Shaping a minibinder against a TetR family regulator

An arginine near the start of a helix offers a long, positively charged side chain at this site on a putative TetR family transcriptional regulator from Sphingomonadaceae. Around it lie small hydrophobic residues and a loop leading into another helix. The starting design, a 91-residue minibinder, met this surface with its fourth and fifth helices.

Target sequence: MPVYVDHAKRRAELIEVAIELIAESGLEGASVRSIASRAGYSAVVVAHYFRNKSELLRQAFERTIELTGVRIDEAISAGSDVLATLEIMLPTEPVSSKTWKVWFAFWGAALSEPAYQMAQATRGREGREIIKRVLDQCSAIPLGAAGGREVQSARLLALIAGIAAIATFDPELWQPEFQRRILRSELDDLRNSL

Starting binder sequence: MSKEEEARALIAILYKDYSAGRRPTPKEFYERYGKNEGIIALFSPENHYLFVSVLDEYLKEKGREDLFADIIDFYMDVTDYIAALRERARR

Predicted structure:
């Protein structure tokens, strides 16, 4: 009988299950009971990995950000252009759609629970820094266009978040090609603004 | 009284509710017990693993292991509730 347990690997597995549950049912969907049932572990085992719900939620949120960053870095390394790289941040595929549902759940919690507010502000700043990096490495958009990288990254973050919010709740109209068209239009505008 | 004995006493209180089918909210629990500093102190991340261990033993003795997930979820919810109250008070 195997007795070895890689606790870091098991924690990561349980966080992936939590992400799925949050994406399906919101923050209340991720509990020791629901995680144990979905993952096939006892509730006692699951309870040893999470000391409170705020930490569980924060780890799920951070994991989705990490995975998005990995996908962006892979696209940059593959020589993808700015549009293909930034569309990783749009809910155009199952992974990114699930990610946005977790982010919306965290946003909702941050409005009503001040303990999450600093984490949300930090993640917004990190999102803009990722976009600046993509603009620097994947685009011909001039540094001074449209008020510079600060304004460019803010416009793109706001647009991406706005597209994500609408598309998540109206996917029939906001299919991937339409989302991409809107993002392309914004990138073209930024490129041609001085 | 040791931390283990304190945890067991708290679990007995929760067991009385849960075995009877009652499911208090964290707010209702805090309204009842919030002035009991000993009870409230047990709801912290530092006590979590002790609580898990004692709860597991307690419920096995009662033959009610089916209540473990609900009681530990409640414990974690109250822990978060108290932390949120303390954060608001610091502001």

All structures were predicted, and every outcome came from a computed assessment of the interface, with nothing measured. Each trial made replacements in the baseline, the best design up to that point.

Trial 1 made the replacement A69M in the binder's fifth helix, where Ala69 rested against the target's Arg33. The variant scored far below the baseline. No reliable bound arrangement emerged, so its contacts could not be read. Methionine may have needed more room than this spot allowed.

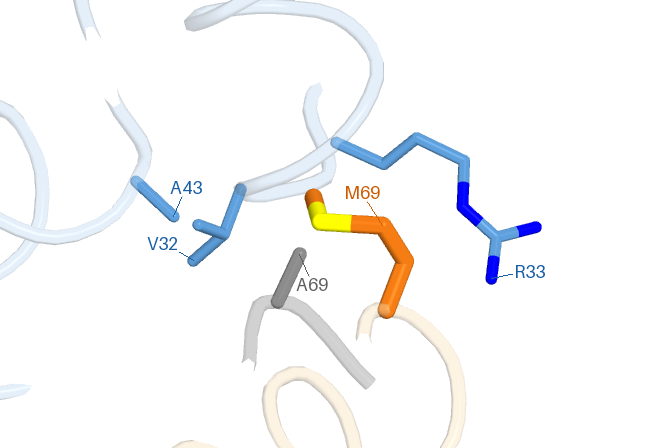
A69M near target Val32, Arg33 and Ala43, with the old side chain in gray, the new one in orange and target residues in blue. Each close-up shows one of several predicted models, with close polar atoms joined by dashes; the discussion ignores those that don't recur across predictions.

Trial 2 combined P45A and H48M in the fourth helix. Binder Pro45 touched target Arg51, while binder His48 lay against target Phe50 and Arg51 and hydrogen bonded to the backbone of both and of Ala47. The pair scored below the baseline. Ala45 gained a backbone hydrogen bond to Arg51, but Met48 only leaned on that arginine. Methionine lacks histidine's polar ring nitrogens, so the lost hydrogen bonds were a likely cause, although neither replacement was tried alone.

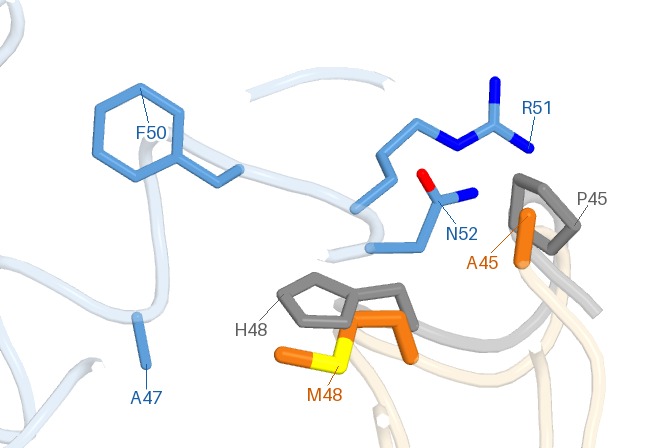
H48M and P45A beside target Ala47, Phe50, Arg51 and Asn52.

In trial 3, F68Q replaced a fifth-helix ring that covered the target's Ala43, Val44 and Ala47. The result was level with the baseline. Gln68 still reached Ala43 and Val44, and binder Val52 and Ile72 picked up contacts on the same patch, perhaps making up for the missing ring.

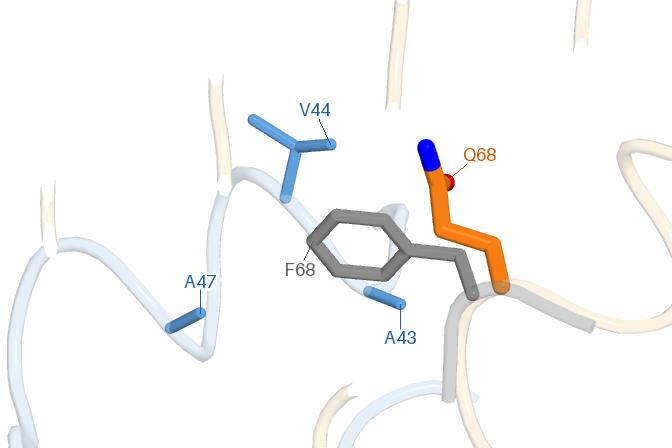
F68Q facing target Ala43, Val44 and Ala47.

Trial 4 tested D77V, also in the fifth helix, where Asp77 formed a salt bridge with target Lys53. This design scored above the baseline and took its place. Val77 only grazed the lysine, but binder Met76 now reached target Val32, and binder Thr79 and Asp80 settled against target Asn52. Exposed salt bridges often contribute little because water competes for both charges, and giving this one up may have let the helix sit more closely.

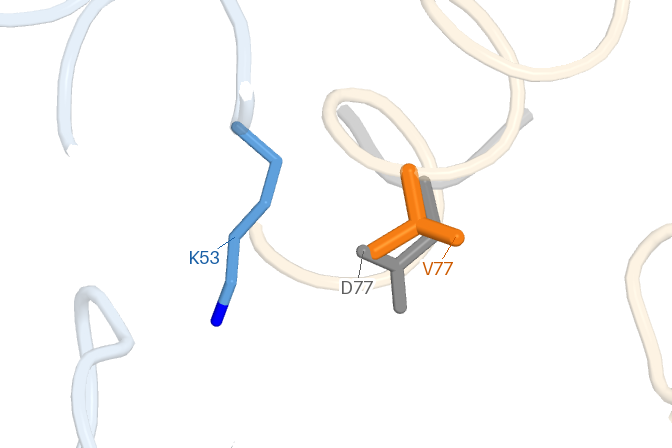
D77V next to target Lys53.

With Val77 carried forward, trial 5 paired V52A and I72F. Val52, in the binder's fourth helix, touched target Ala47, and Ile72, in the fifth, touched target Val32 and Ala47. Together the replacements scored far below the baseline. Phe72 kept both partners and Ala52 hardly reached Ala47, but the binder shifted, losing hydrogen bonds from its His48 to the target's Arg51 backbone and from its Asp73 to the Arg33 backbone. A bulky ring, a shortened neighbor or both could have upset the fit.

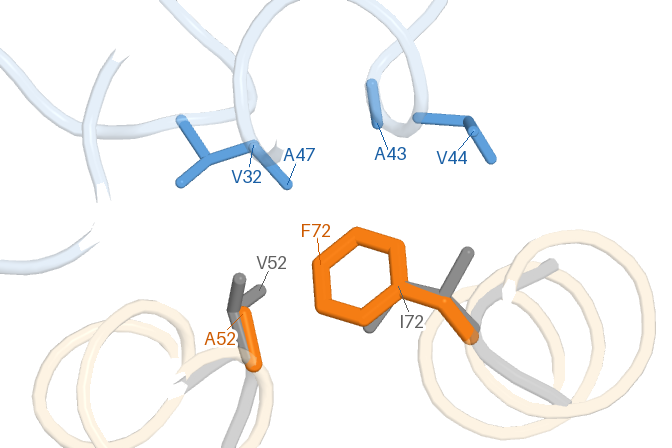
I72F and V52A with target Val32, Ala43, Val44 and Ala47, the old binder overlaid on the new pose.

Trial 6 returned to the binder alanine lying against target Arg33, with A69V. It scored far below the baseline, and the prediction gave no dependable pose. Valine is branched and much shorter than methionine, yet both fared badly, which suggested room for only a very small side chain.

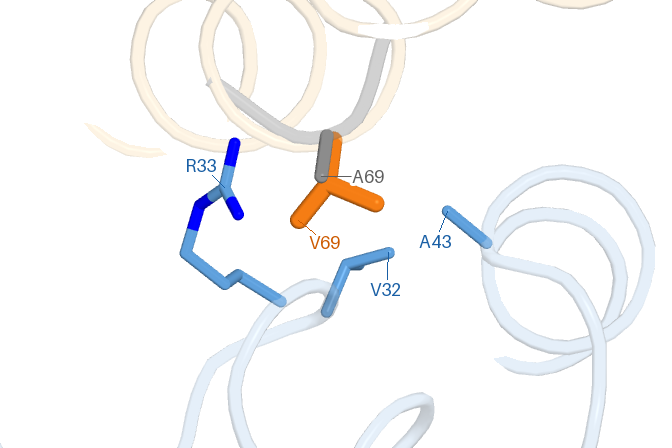
A69V overlaid on the earlier design's pose, near target Val32, Arg33 and Ala43.

In trial 7, D70E lengthened the binder aspartate that formed a salt bridge with target Arg33. The design scored about even with the baseline. Glu70 kept the bridge and also lay along the arginine, whose flexible side chain could apparently accommodate either acid.

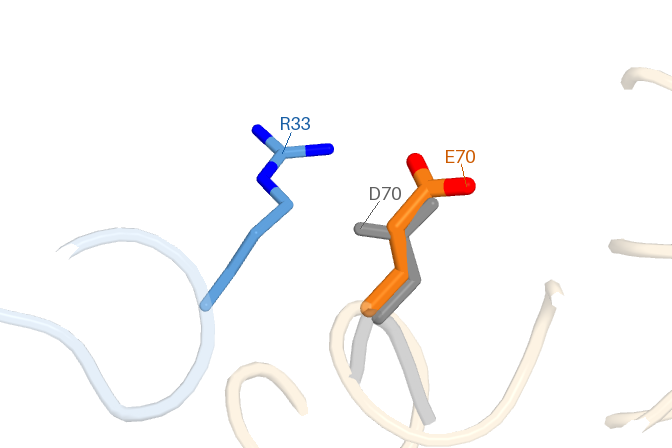
D70E beside target Arg33.

Trial 8 made D70E together with D73E. Besides the bridge from Asp70 to Arg33, this involved binder Asp73, which touched target Ser31 and Val32 and hydrogen bonded to the backbone of Val32 and Arg33. The combination scored below the baseline. Glu73 kept the bond to Val32 and gained a salt bridge with target Lys53, but lost the bond to Arg33, and Glu70 scarcely reached that arginine. Since D70E alone had made little difference, suspicion fell on D73E. A short aspartate is well suited to accepting hydrogen bonds from the free backbone amides at the start of a helix, and glutamate probably overreached.

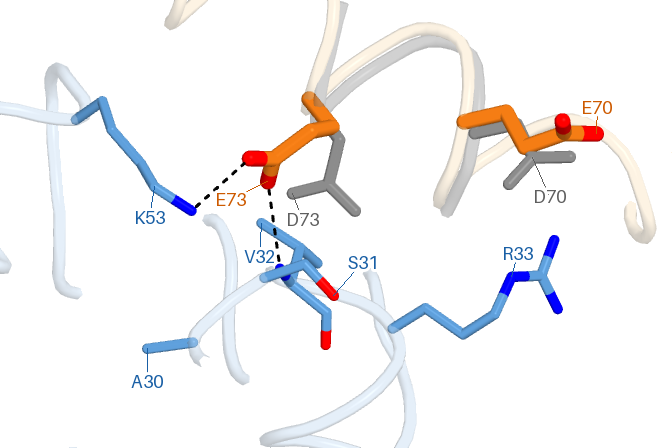
D73E and D70E with target Ala30, Ser31, Val32, Arg33 and Lys53.

P45N and Y49L made up trial 9. Both old binder residues touched target Arg51, and Tyr49 also touched the target's His48. The variant scored neither above nor below the baseline to any clear degree. Asn45 stayed against Arg51 and added a hydrogen bond to target Asn52, while Leu49 kept only the histidine contact. Either the changes offset each other or both mattered little.

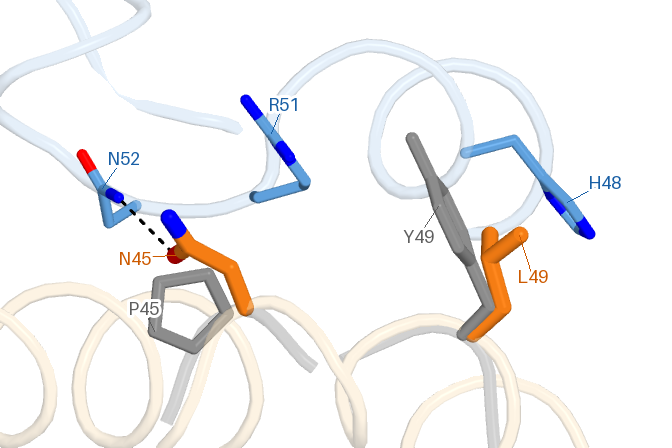
P45N and Y49L near target His48, Arg51 and Asn52.

Trial 10 joined V77A and A84E in the fifth helix. Val77 brushed target Lys53, and Ala84 had no lasting contact with the target. This pair scored below the baseline. Ala77 lost touch with the target, and binder Met76 and Thr79 let go of target Val32 and Asn52, respectively. Glu84, meanwhile, came close to target Glu113. Looser packing and repulsion between the acids were both plausible causes.

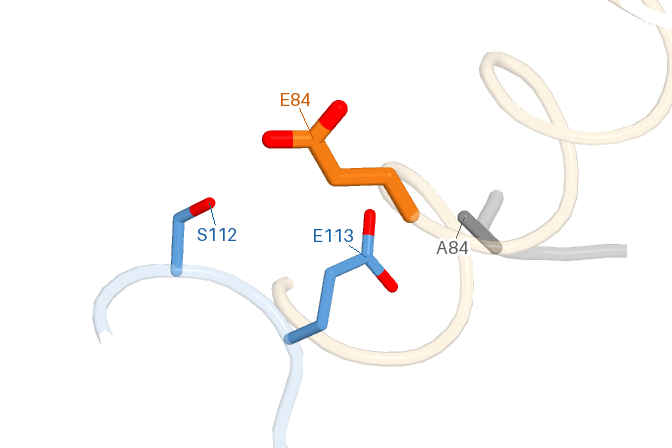
A84E near target Ser112 and Glu113.

Trial 11 introduced V78A and T79I in the same helix. Val78 made no consistent target contact, whereas Thr79 lay against target Asn52. The variant scored above the baseline, and both replacements were carried forward. Ala78 stayed off the target and Ile79 remained on Asn52. Binder Met76 gained a backbone-to-backbone hydrogen bond with target Lys53, while binder Asp80 traded its contacts with that lysine for a hydrogen bond to Asn52. Isoleucine offers more nonpolar surface than threonine, and alanine favors a helix more than valine does, so either might have helped.

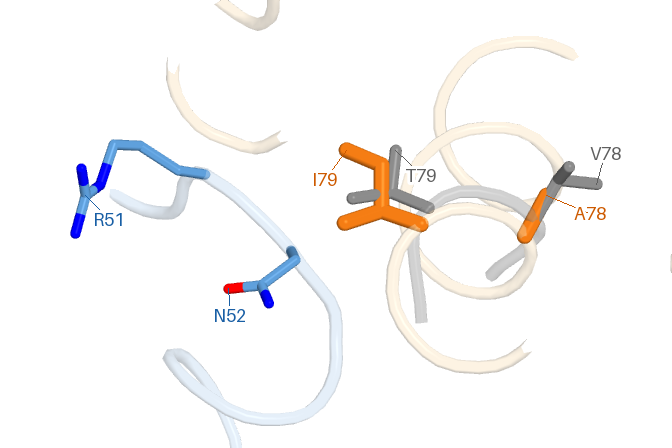
T79I and V78A near target Arg51 and Asn52.

In trial 12, Y49D replaced the binder tyrosine lying on target His48 and Arg51. It scored on a par with the baseline. Asp49 held no lasting target contact, and the binder's His48 lost its hydrogen bond to the Arg51 backbone. The contacts did not explain why these losses cost so little.

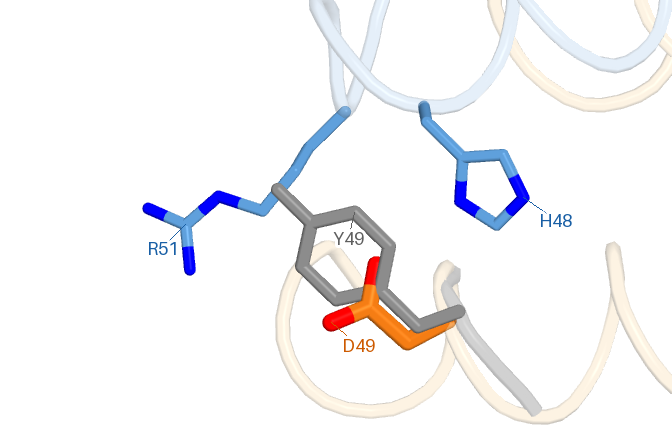
Y49D with target His48 and Arg51.

Trial 13 tried Y49M at that same contact with target His48 and Arg51. Again the design scored close to the baseline. Met49 touched only the histidine. Taken with the leucine and aspartate variants, this implied that the tyrosine ring contributed little.

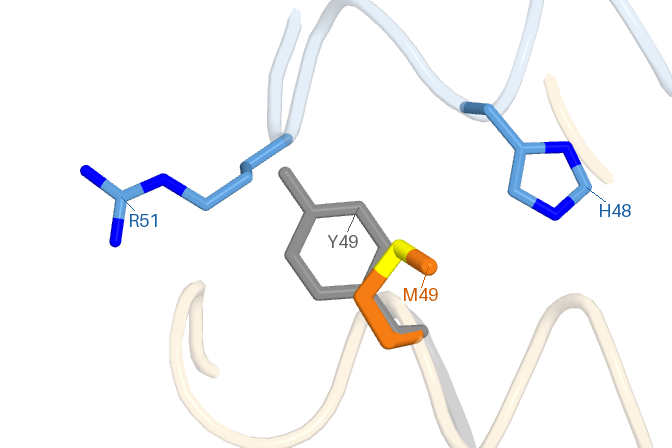
Y49M with target His48 and Arg51.

Trial 14 made D73H, replacing the binder aspartate that touched target Ser31 and bonded to the backbone of Val32 and Arg33. The design scored far below the baseline. No trustworthy pose was predicted. Histidine is bulkier and lacks the negative charge, so, like glutamate, it probably could not reproduce aspartate's fit at the start of the target helix.

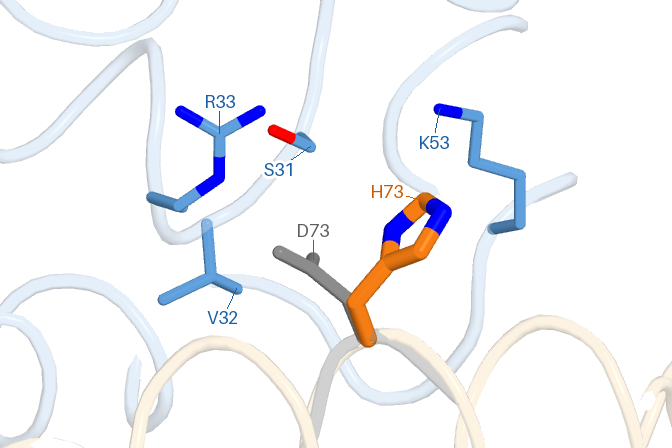
D73H overlaid on the earlier design's pose, near target Ser31, Val32, Arg33 and Lys53.

Trial 15 tested R88K, late in the binder's fifth helix, where Arg88 had no regular contact with the target. The variant scored much the same as the baseline. Lys88 also stayed clear, consistent with a conservative replacement outside the interface.

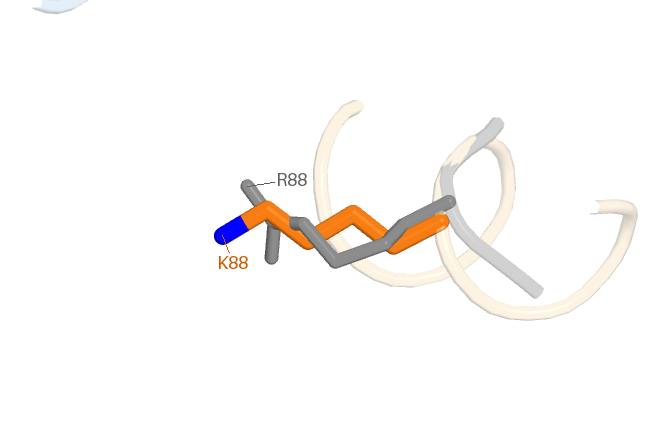
R88K, with no target residue near enough to be drawn.

The best design overall came from trial 11 and carried D77V, V78A and T79I. It scored far above the starting design, with a confidently predicted interface.

Final binder sequence: MSKEEEARALIAILYKDYSAGRRPTPKEFYERYGKNEGIIALFSPENHYLFVSVLDEYLKEKGREDLFADIIDFYMVAIDYIAALRERARR

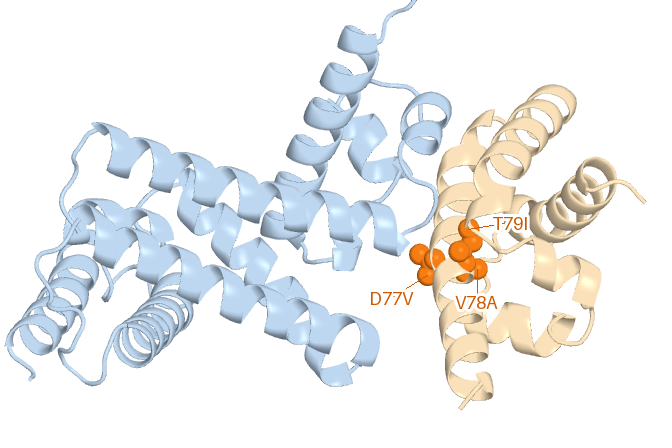
The final complex, with the target in pale blue, the binder in pale orange and the side chains that differ from the start as orange spheres.

Against this target, the predictions favored a small alanine at binder position 69, against target Arg33, and an aspartate at 73, bonded to the backbone of Val32 and Arg33. Either acid served at 70. Paired replacements gave more tentative support to His48 for bonding to the target's loop backbone, and to Val52 and Ile72 for covering its small hydrophobic residues. Farther along the binder, valine was preferred to aspartate at 77, and Ala78 with Ile79 was favored as a pair, with Met76 and Asp80 engaging the target around Asn52 to Ser54. Binder positions 49, 68 and 88 tolerated the replacements tried. The clearest things to avoid were larger side chains at 69 and 73, and, less certainly, a bulky ring at 72 or an acid at 84 near the target's Glu113.